# Remodelling a Minibinder Surface Against the UPF0102 Protein OZSIB_0600

The target is OZSIB_0600, a UPF0102 family protein from a candidate bacterial phylum. The binder is an 89-residue minibinder. Every structure and every outcome below is computed, not measured, so the binding effects are predictions that may prove mistaken.

Target sequence: MTKTRQSLGRRGEELAAALLEGKGMVILGRNVRTRYGELDLVARDGDTVVFVEVRSRTQTAHGDPLETVSRAKQGRVTRMARWYLAAHHLPADTYCRFDVVGVVFAPGCPPQVTHVVNAFWA

Starting binder sequence: MIRFEVRAAAPAEALRDILESVREPDGIVILEVDPEPAPYGDYALARIRFAEDLSDDEVDERADALADRLMEEFDARGLELDHLVEQRQ

Folding the sequences together gives this model.
């Protein structure tokens, strides 16, 4: 028996990763767990390290998956970016950015995948 | 098969010893443990997987629990876990 146990979040992450790869980005890590928090995806776009948040919902849920990132979340991502550069021995001047990918699932329709480049400060 | 990279600010032997201490309780297989080369010789990397075939939700739960336990074990020894990262193969 093959169980399809993929959660909405993991399905969204797979669609996001495929979209980013289709744009020529390289996925460096998934579901990164650190003492500073978690990241859904880490990718490379040329020389830029890109931290990606994936937001998944069904069409019946309220709210825009691309809503602005809170100041508290921005602070956590900034700390995780600093940690990532140090942990991976990257130069201090490595460009980093934060992207958001929104995924909306609807019955009978292909999922809608939207990529917002540089969703807050660089 | 989902694999994980474990990175720690620790000698490779310390990382291996900690991973061995959680091997049975957390049901992991240690695939390799290596020191990072200079100038980053204060760090070590390991590759692990769960022994069982797990659904995505089970992997997520077990990885969260494993990360928490590893952080506790490293902290107790004055060492630091850098990350537990899922690797897709």

The site poses a mixed chemical problem. It is crowded with positive charge from the target's Arg10, Arg30, Arg33 and Arg35, yet Glu14 and Glu38 sit among them. Beside this charged patch lies a helix with Trp83, Tyr84, Ala87 and His88, followed by His89. An exposed strand, residues 28 to 34, offers its backbone for pairing. The starting binder lays its strand 4 along that strand, places helix 2 over the arginines, and reaches the histidine end with strand 1 and nearby loops. Each mutant below is compared with the parent, the best design so far.

## 1. E36Y

E36Y on the binder: predicted binding is down vs. the parent. In the parent, Glu36 sits in a loop and only grazes the target's His89. The model finds no reliable placement for the mutant, so the contacts of Tyr36 cannot be read. The bulk of tyrosine may be hard to fit here. The parent is retained.

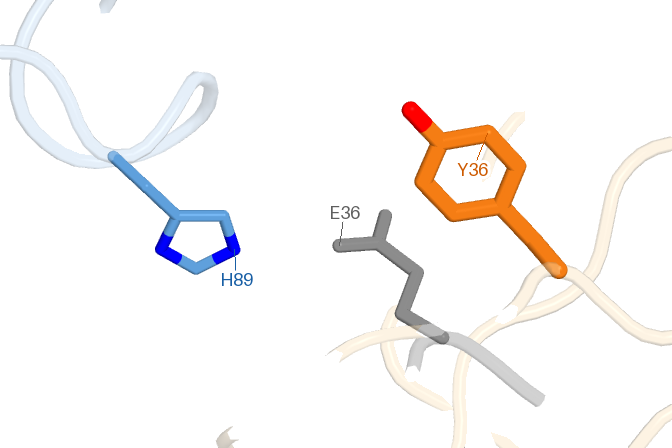
Close-up of E36Y near the target's His89, with the old side chain gray, the new one orange and the target's residues blue. Each close-up shows one of several predicted models, with close polar atoms joined by dashes; some don't hold up in repeat predictions, and the text doesn't count them.

## 2. R7D

What R7D is predicted to do to binding is weaken it. Arg7, on strand 1, hydrogen-bonds through its side chain to the backbone of the target's Ala87 and also to His89. The mutant has no dependable modelled pose. Aspartate is shorter and oppositely charged, so it probably cannot replace those bonds. The parent is retained.

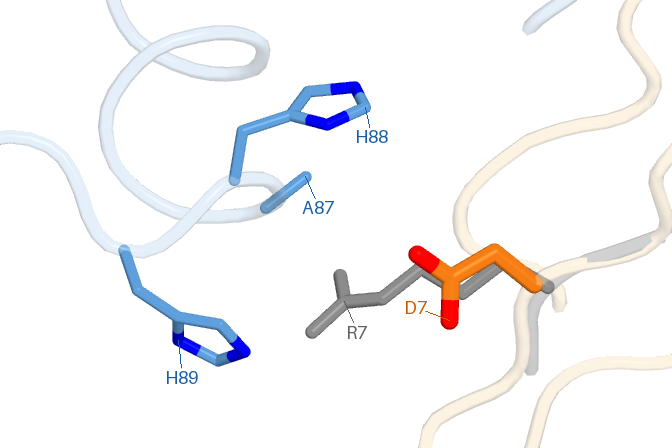
Close-up of R7D, laid onto the earlier design's pose, with the target's Ala87, His88 and His89.

## 3. D64R + H83L

Change: D64R + H83L. Expected effect on the binder's hold on the target: looser. Asp64, on helix 2, forms a salt bridge with the target's Arg33, although Glu38 is also near. His83, on strand 4, rests against Trp83. The mutant's pose is too uncertain to show new contacts. Arginine at 64 would probably repel Arg33, but the pair does not separate the two effects. The parent is retained.

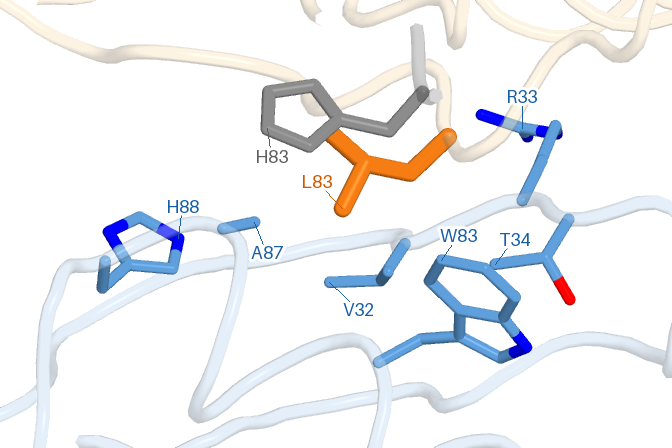
Close-up of H83L with target residues including Trp83, Thr34 and Ala87.

## 4. P25A + H83E

With P25A + H83E, the binder is predicted to hold the target just as firmly. Residue 25, on helix 1, has no steady target contact before or after. On strand 4, Glu83 keeps the contact with the target's Trp83 and adds packing and a hydrogen bond to His88. Meanwhile Arg7 loses its bond to the Ala87 backbone but packs against His88, Tyr40 leaves His89, and Asp56 comes near the like-charged Glu14. These gains and losses may offset each other. The parent is retained.

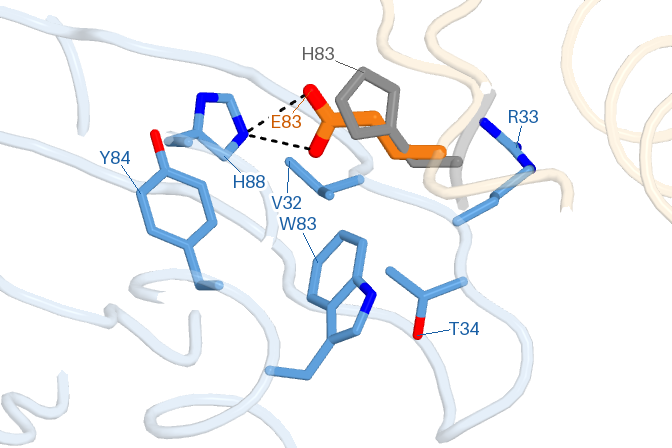
Close-up of H83E with target residues including Trp83, Tyr84 and His88.

## 5. D56R

D56R on the binder: predicted binding is down vs. the parent. Asp56, on helix 2, lies against the target's Gln6 and Arg10. No trustworthy pose emerges for the mutant. The replacement swaps an acid for a base beside Arg10, and repulsion between like charges is the likely reason. The parent is retained.

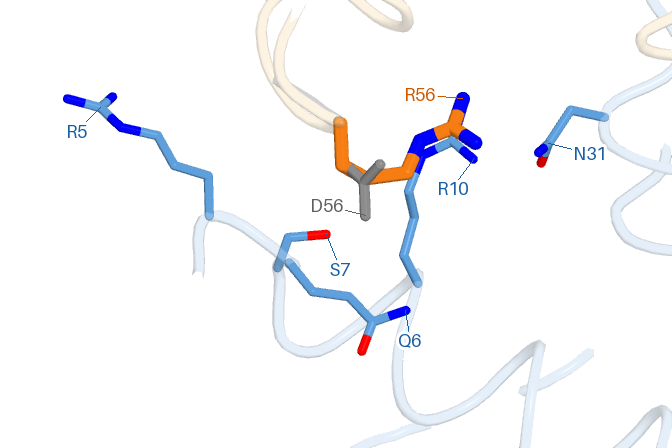
Close-up of D56R, laid onto the earlier design's pose, with target residues including Gln6 and Arg10.

## 6. A67F

What A67F is predicted to do to binding is strengthen it. Ala67, on helix 2, makes a small contact with the target's Arg33. Phe67 covers both Arg33 and Thr34, while the neighbouring Met71 gives up its own contact with Thr34. The larger aromatic surface probably fills this spot better than a methyl group. This mutant becomes the new parent.

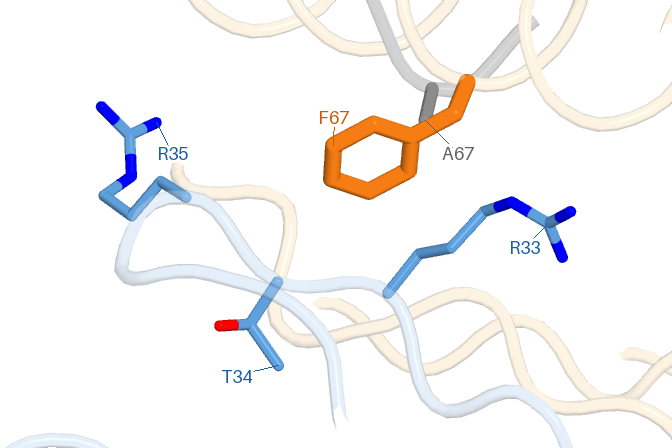
Close-up of A67F with the target's Arg33, Thr34 and Arg35.

## 7. Y40F + F67R

Change: Y40F + F67R. Expected effect on the binder's hold on the target: looser. Tyr40, in a loop, sits against the target's His89, and Phe67, on helix 2, covers Arg33 and Thr34. The mutant's contacts cannot be modelled with confidence. A positive charge at 67 probably sits poorly beside Arg33, but Y40F may contribute too. The parent, with Phe67, is retained.

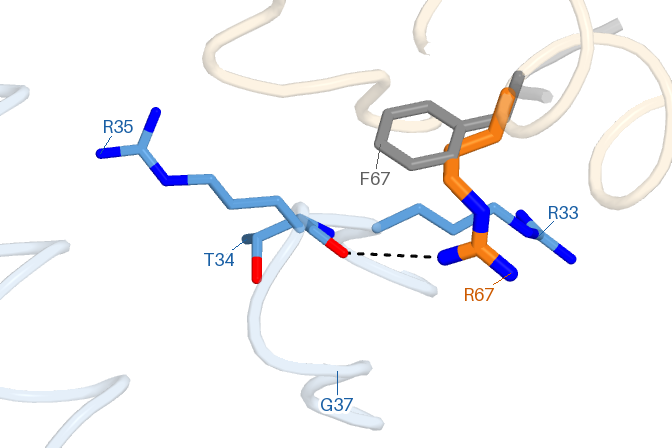
Close-up of F67R with target residues including Arg33, Thr34 and Arg35.

## 8. D60S

With D60S, the binder is predicted to hold the target just as firmly. Asp60, on helix 2, forms a salt bridge with the target's Arg10. Ser60 makes a hydrogen bond to Arg10 instead, and the backbone of Asp56 adds another. These polar contacts may compensate for the lost charge pair. The parent, with Asp60, is retained.

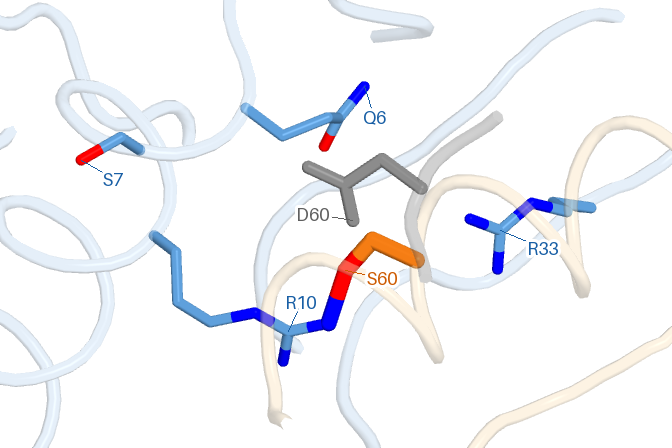
Close-up of D60S with target residues including Arg10 and Arg33.

## 9. D64L + E86K

D64L + E86K on the binder: predicted binding is far down vs. the parent. Asp64 pairs with the target's Arg33 from helix 2. On strand 4, Glu86 forms a salt bridge with Arg10, hydrogen-bonds to Asn31, and pairs backbone to backbone with Arg30. The mutant yields no reliable pose. Together the replacements remove two acids and add a base among arginines, a plausible cause that cannot be divided between them. The parent is retained.

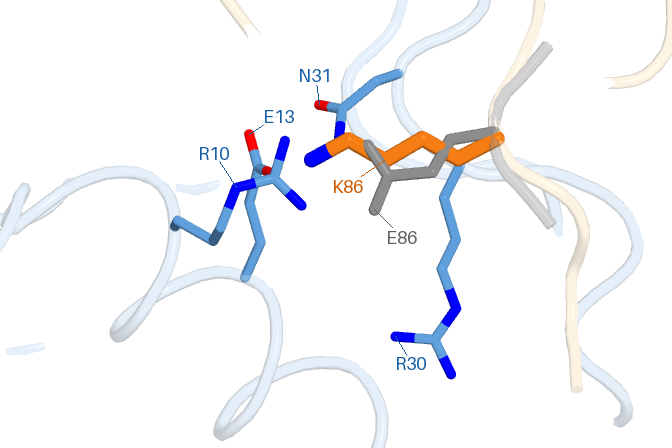
Close-up of E86K, laid onto the earlier design's pose, with target residues including Arg10, Arg30 and Asn31.

## 10. A63S + E86D

What A63S + E86D is predicted to do to binding is weaken it. Ala63, on helix 2, touches the target's Arg33 only marginally, whereas Ser63 hydrogen-bonds to it. Asp86, on strand 4, keeps the salt bridge with Arg10, the backbone pairing with Arg30 and the bond to Asn31, and adds a salt bridge with Arg33. On contacts alone the mutant looks no poorer, so they do not explain the result. The parent is retained.

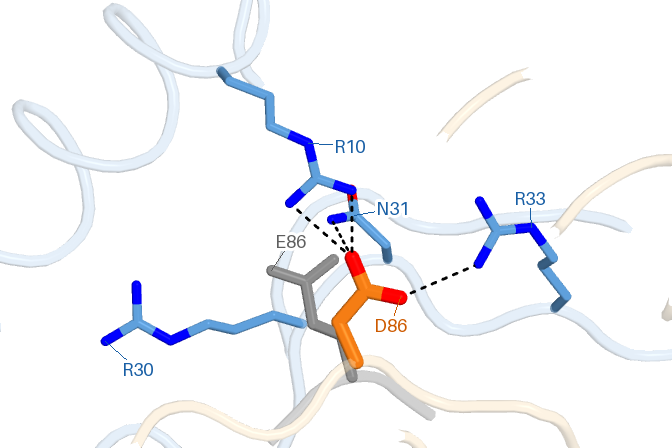
Close-up of E86D with the target's Arg10, Arg30, Asn31 and Arg33.

## 11. H83L

Change: H83L. Expected effect on the binder's hold on the target: tighter. On strand 4, His83 rests against the target's Trp83; Leu83 instead nestles against Thr34, Tyr84 and Ala87. Arg7 now bonds to and packs against His88, and the backbone of Asp82 hydrogen-bonds to Trp83, while Tyr40 loses His89. A nonpolar side chain probably suits this largely nonpolar pocket. This mutant becomes the new parent.

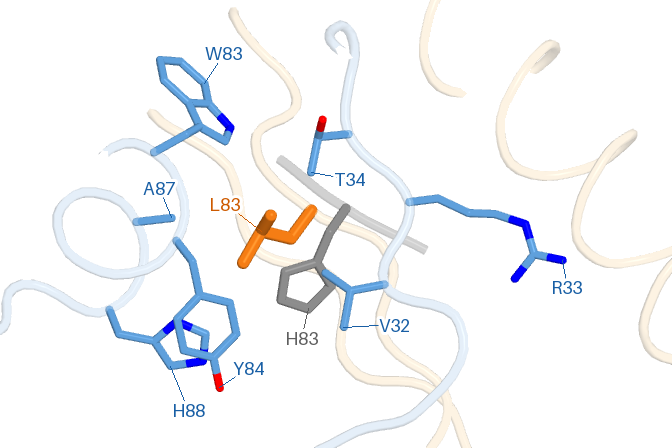
Close-up of H83L with target residues including Thr34, Trp83, Tyr84 and Ala87.

## 12. F67L + E86K

With F67L + E86K, the binder is predicted to hold the target far less firmly. Phe67 covers the target's Arg33 and Thr34 from helix 2, and Glu86, on strand 4, pairs with Arg10 and bonds to Asn31. The mutant's pose is unreliable. Lysine at 86 probably repels Arg10, though the loss of the aromatic ring at 67 could also matter. The parent is retained.

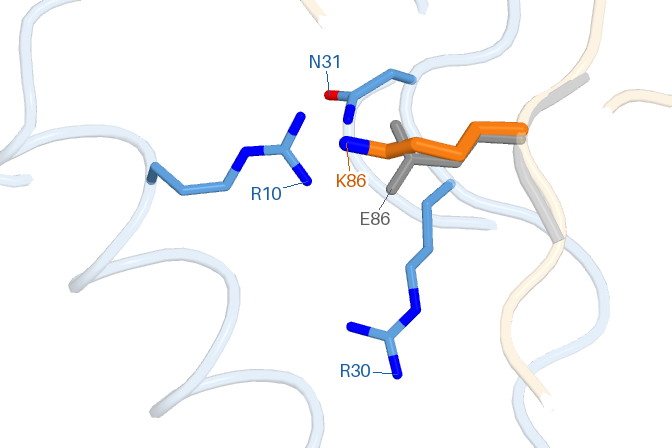
Close-up of E86K, laid onto the earlier design's pose, with the target's Arg10, Arg30 and Asn31.

## 13. E86D + R88K

E86D + R88K on the binder: predicted binding is far down vs. the parent. Glu86 holds the target's Arg10 and Asn31. Arg88, in the loop after strand 4, forms a salt bridge with Glu14 and lies along Arg30, despite like charges there and at Arg10. Both replacements keep their charge, yet the model gives no dependable pose. Side-chain size may therefore matter here, but neither change can be singled out. The parent is retained.

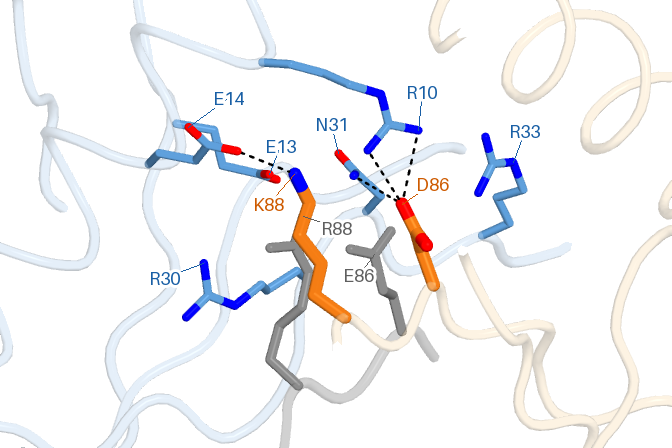
Close-up of E86D and R88K with target residues including Arg10, Glu14, Arg30 and Asn31.

## 14. E36D + A38G

What E36D + A38G is predicted to do to binding is strengthen it. In the parent, neither loop residue has a steady target contact. In the mutant, Asp36 hydrogen-bonds to the target's His89 through its backbone and makes a further hydrogen bond to it. Gly38 comes just within reach of His89, and Pro39 now packs there. The smaller side chains may let the loop come closer, but the credit is shared. This mutant becomes the new parent.

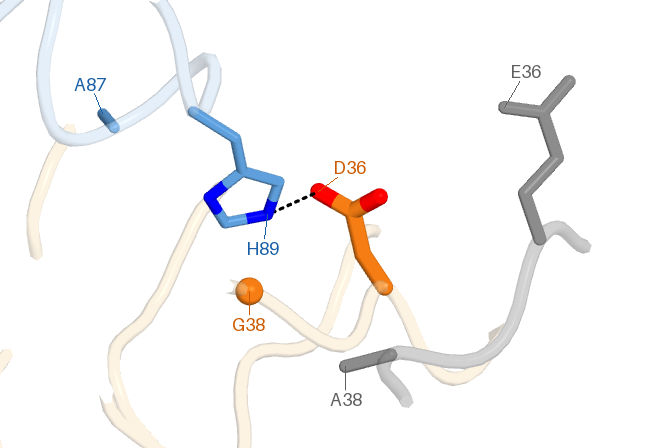
Close-up of E36D and A38G, with the old binder laid onto the new pose, and the target's Ala87 and His89.

## 15. L83M

Change: L83M. Expected effect on the binder's hold on the target: neither tighter nor looser. Leu83, on strand 4, touches the target's Thr34, Tyr84 and Ala87. Met83 keeps Tyr84 but trades the others for Val32 and His88. Both side chains are nonpolar and similar in size, which probably explains the tie. The parent, with Leu83, is retained.

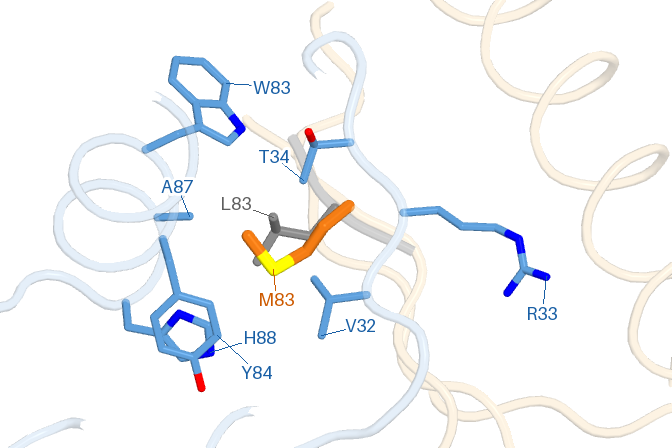
Close-up of L83M with target residues including Val32, Thr34, Tyr84 and His88.

## 16. V59L + V85T

With V59L + V85T, the binder is predicted to hold the target more firmly. Residue 59, on helix 2, skims the target's Arg10 before and after. Residue 85, on strand 4, keeps its packing against Gly29 and Val32. Nearby, Leu83 gains Val32 while Asp82 loses its packing against Trp83. These small shifts do not clearly explain the gain, nor show which replacement brings it. This mutant becomes the new parent.

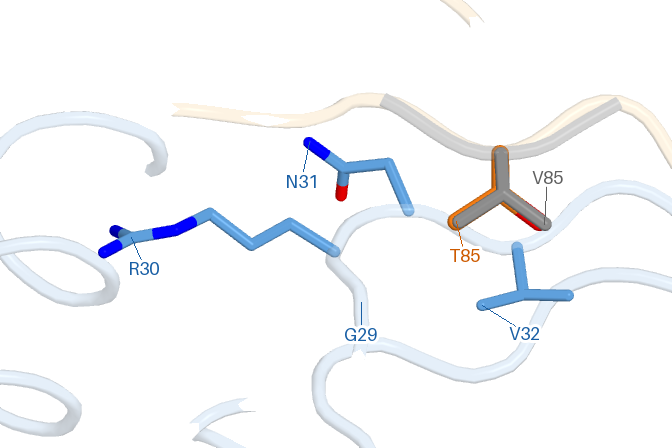
Close-up of V85T with the target's Gly29, Arg30, Asn31 and Val32.

## 17. D36E + Y43M

D36E + Y43M on the binder: predicted binding is far down vs. the parent. Glu36, in its loop, keeps one hydrogen bond to the target's His89 but loses the backbone one. Met43, on strand 3, still packs against His89, and Asp82 regains Trp83. Losing the backbone bond and the aromatic ring may both hurt, but their shares are unknown, and the contacts alone hardly account for so large a drop. The parent is retained.

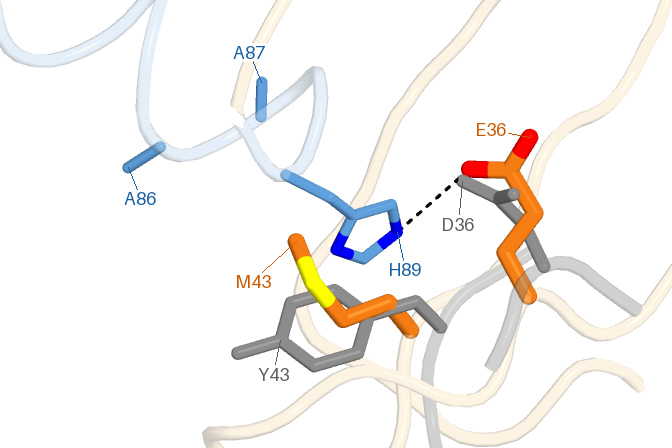
Close-up of D36E and Y43M with the target's Ala86, Ala87 and His89.

## The final design

The best design is the mutant from trial 16, carrying E36D, A38G, V59L, A67F, H83L and V85T. It is predicted to bind far better than the starting binder.

Final binder sequence: MIRFEVRAAAPAEALRDILESVREPDGIVILEVDPDPGPYGDYALARIRFAEDLSDDELDERADALFDRLMEEFDARGLELDLLTEQRQ

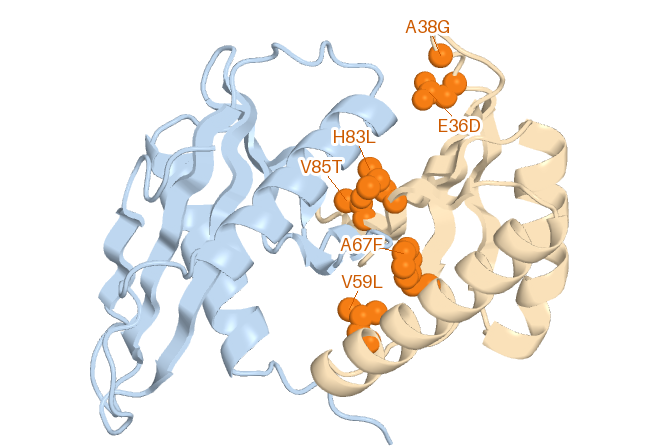
The whole final complex, with the target pale blue, the binder pale orange and the side chains that differ from the start as orange spheres.

## What this target wants from a binder

The predictions favor acids facing the target's arginines. Position 56 tolerates arginine poorly, while position 60 accepts either aspartate or serine opposite Arg10. Asp64 and Glu86 are best kept: every mutant that changes them is predicted to be weaker, although always alongside another replacement. Even aspartate at 86 fares badly in both its pairings. Arg88, which reaches Glu14, also looks worth keeping, with the same caution.

Between the charges, the surface favors nonpolar bulk. Phenylalanine at 67 beats alanine over Arg33 and Thr34; arginine and leucine there appear only in weaker pairs. At 83, leucine beats histidine and methionine matches leucine.

At the histidine end, Arg7 should not become aspartate. Position 36 favors a compact aspartate, tested with glycine at 38, over tyrosine, and Tyr43 is a sensible residue to keep. Leucine at 59 and threonine at 85 are favored only as a pair. Above all, the predictions advise against placing new positive charge beside the target's arginines.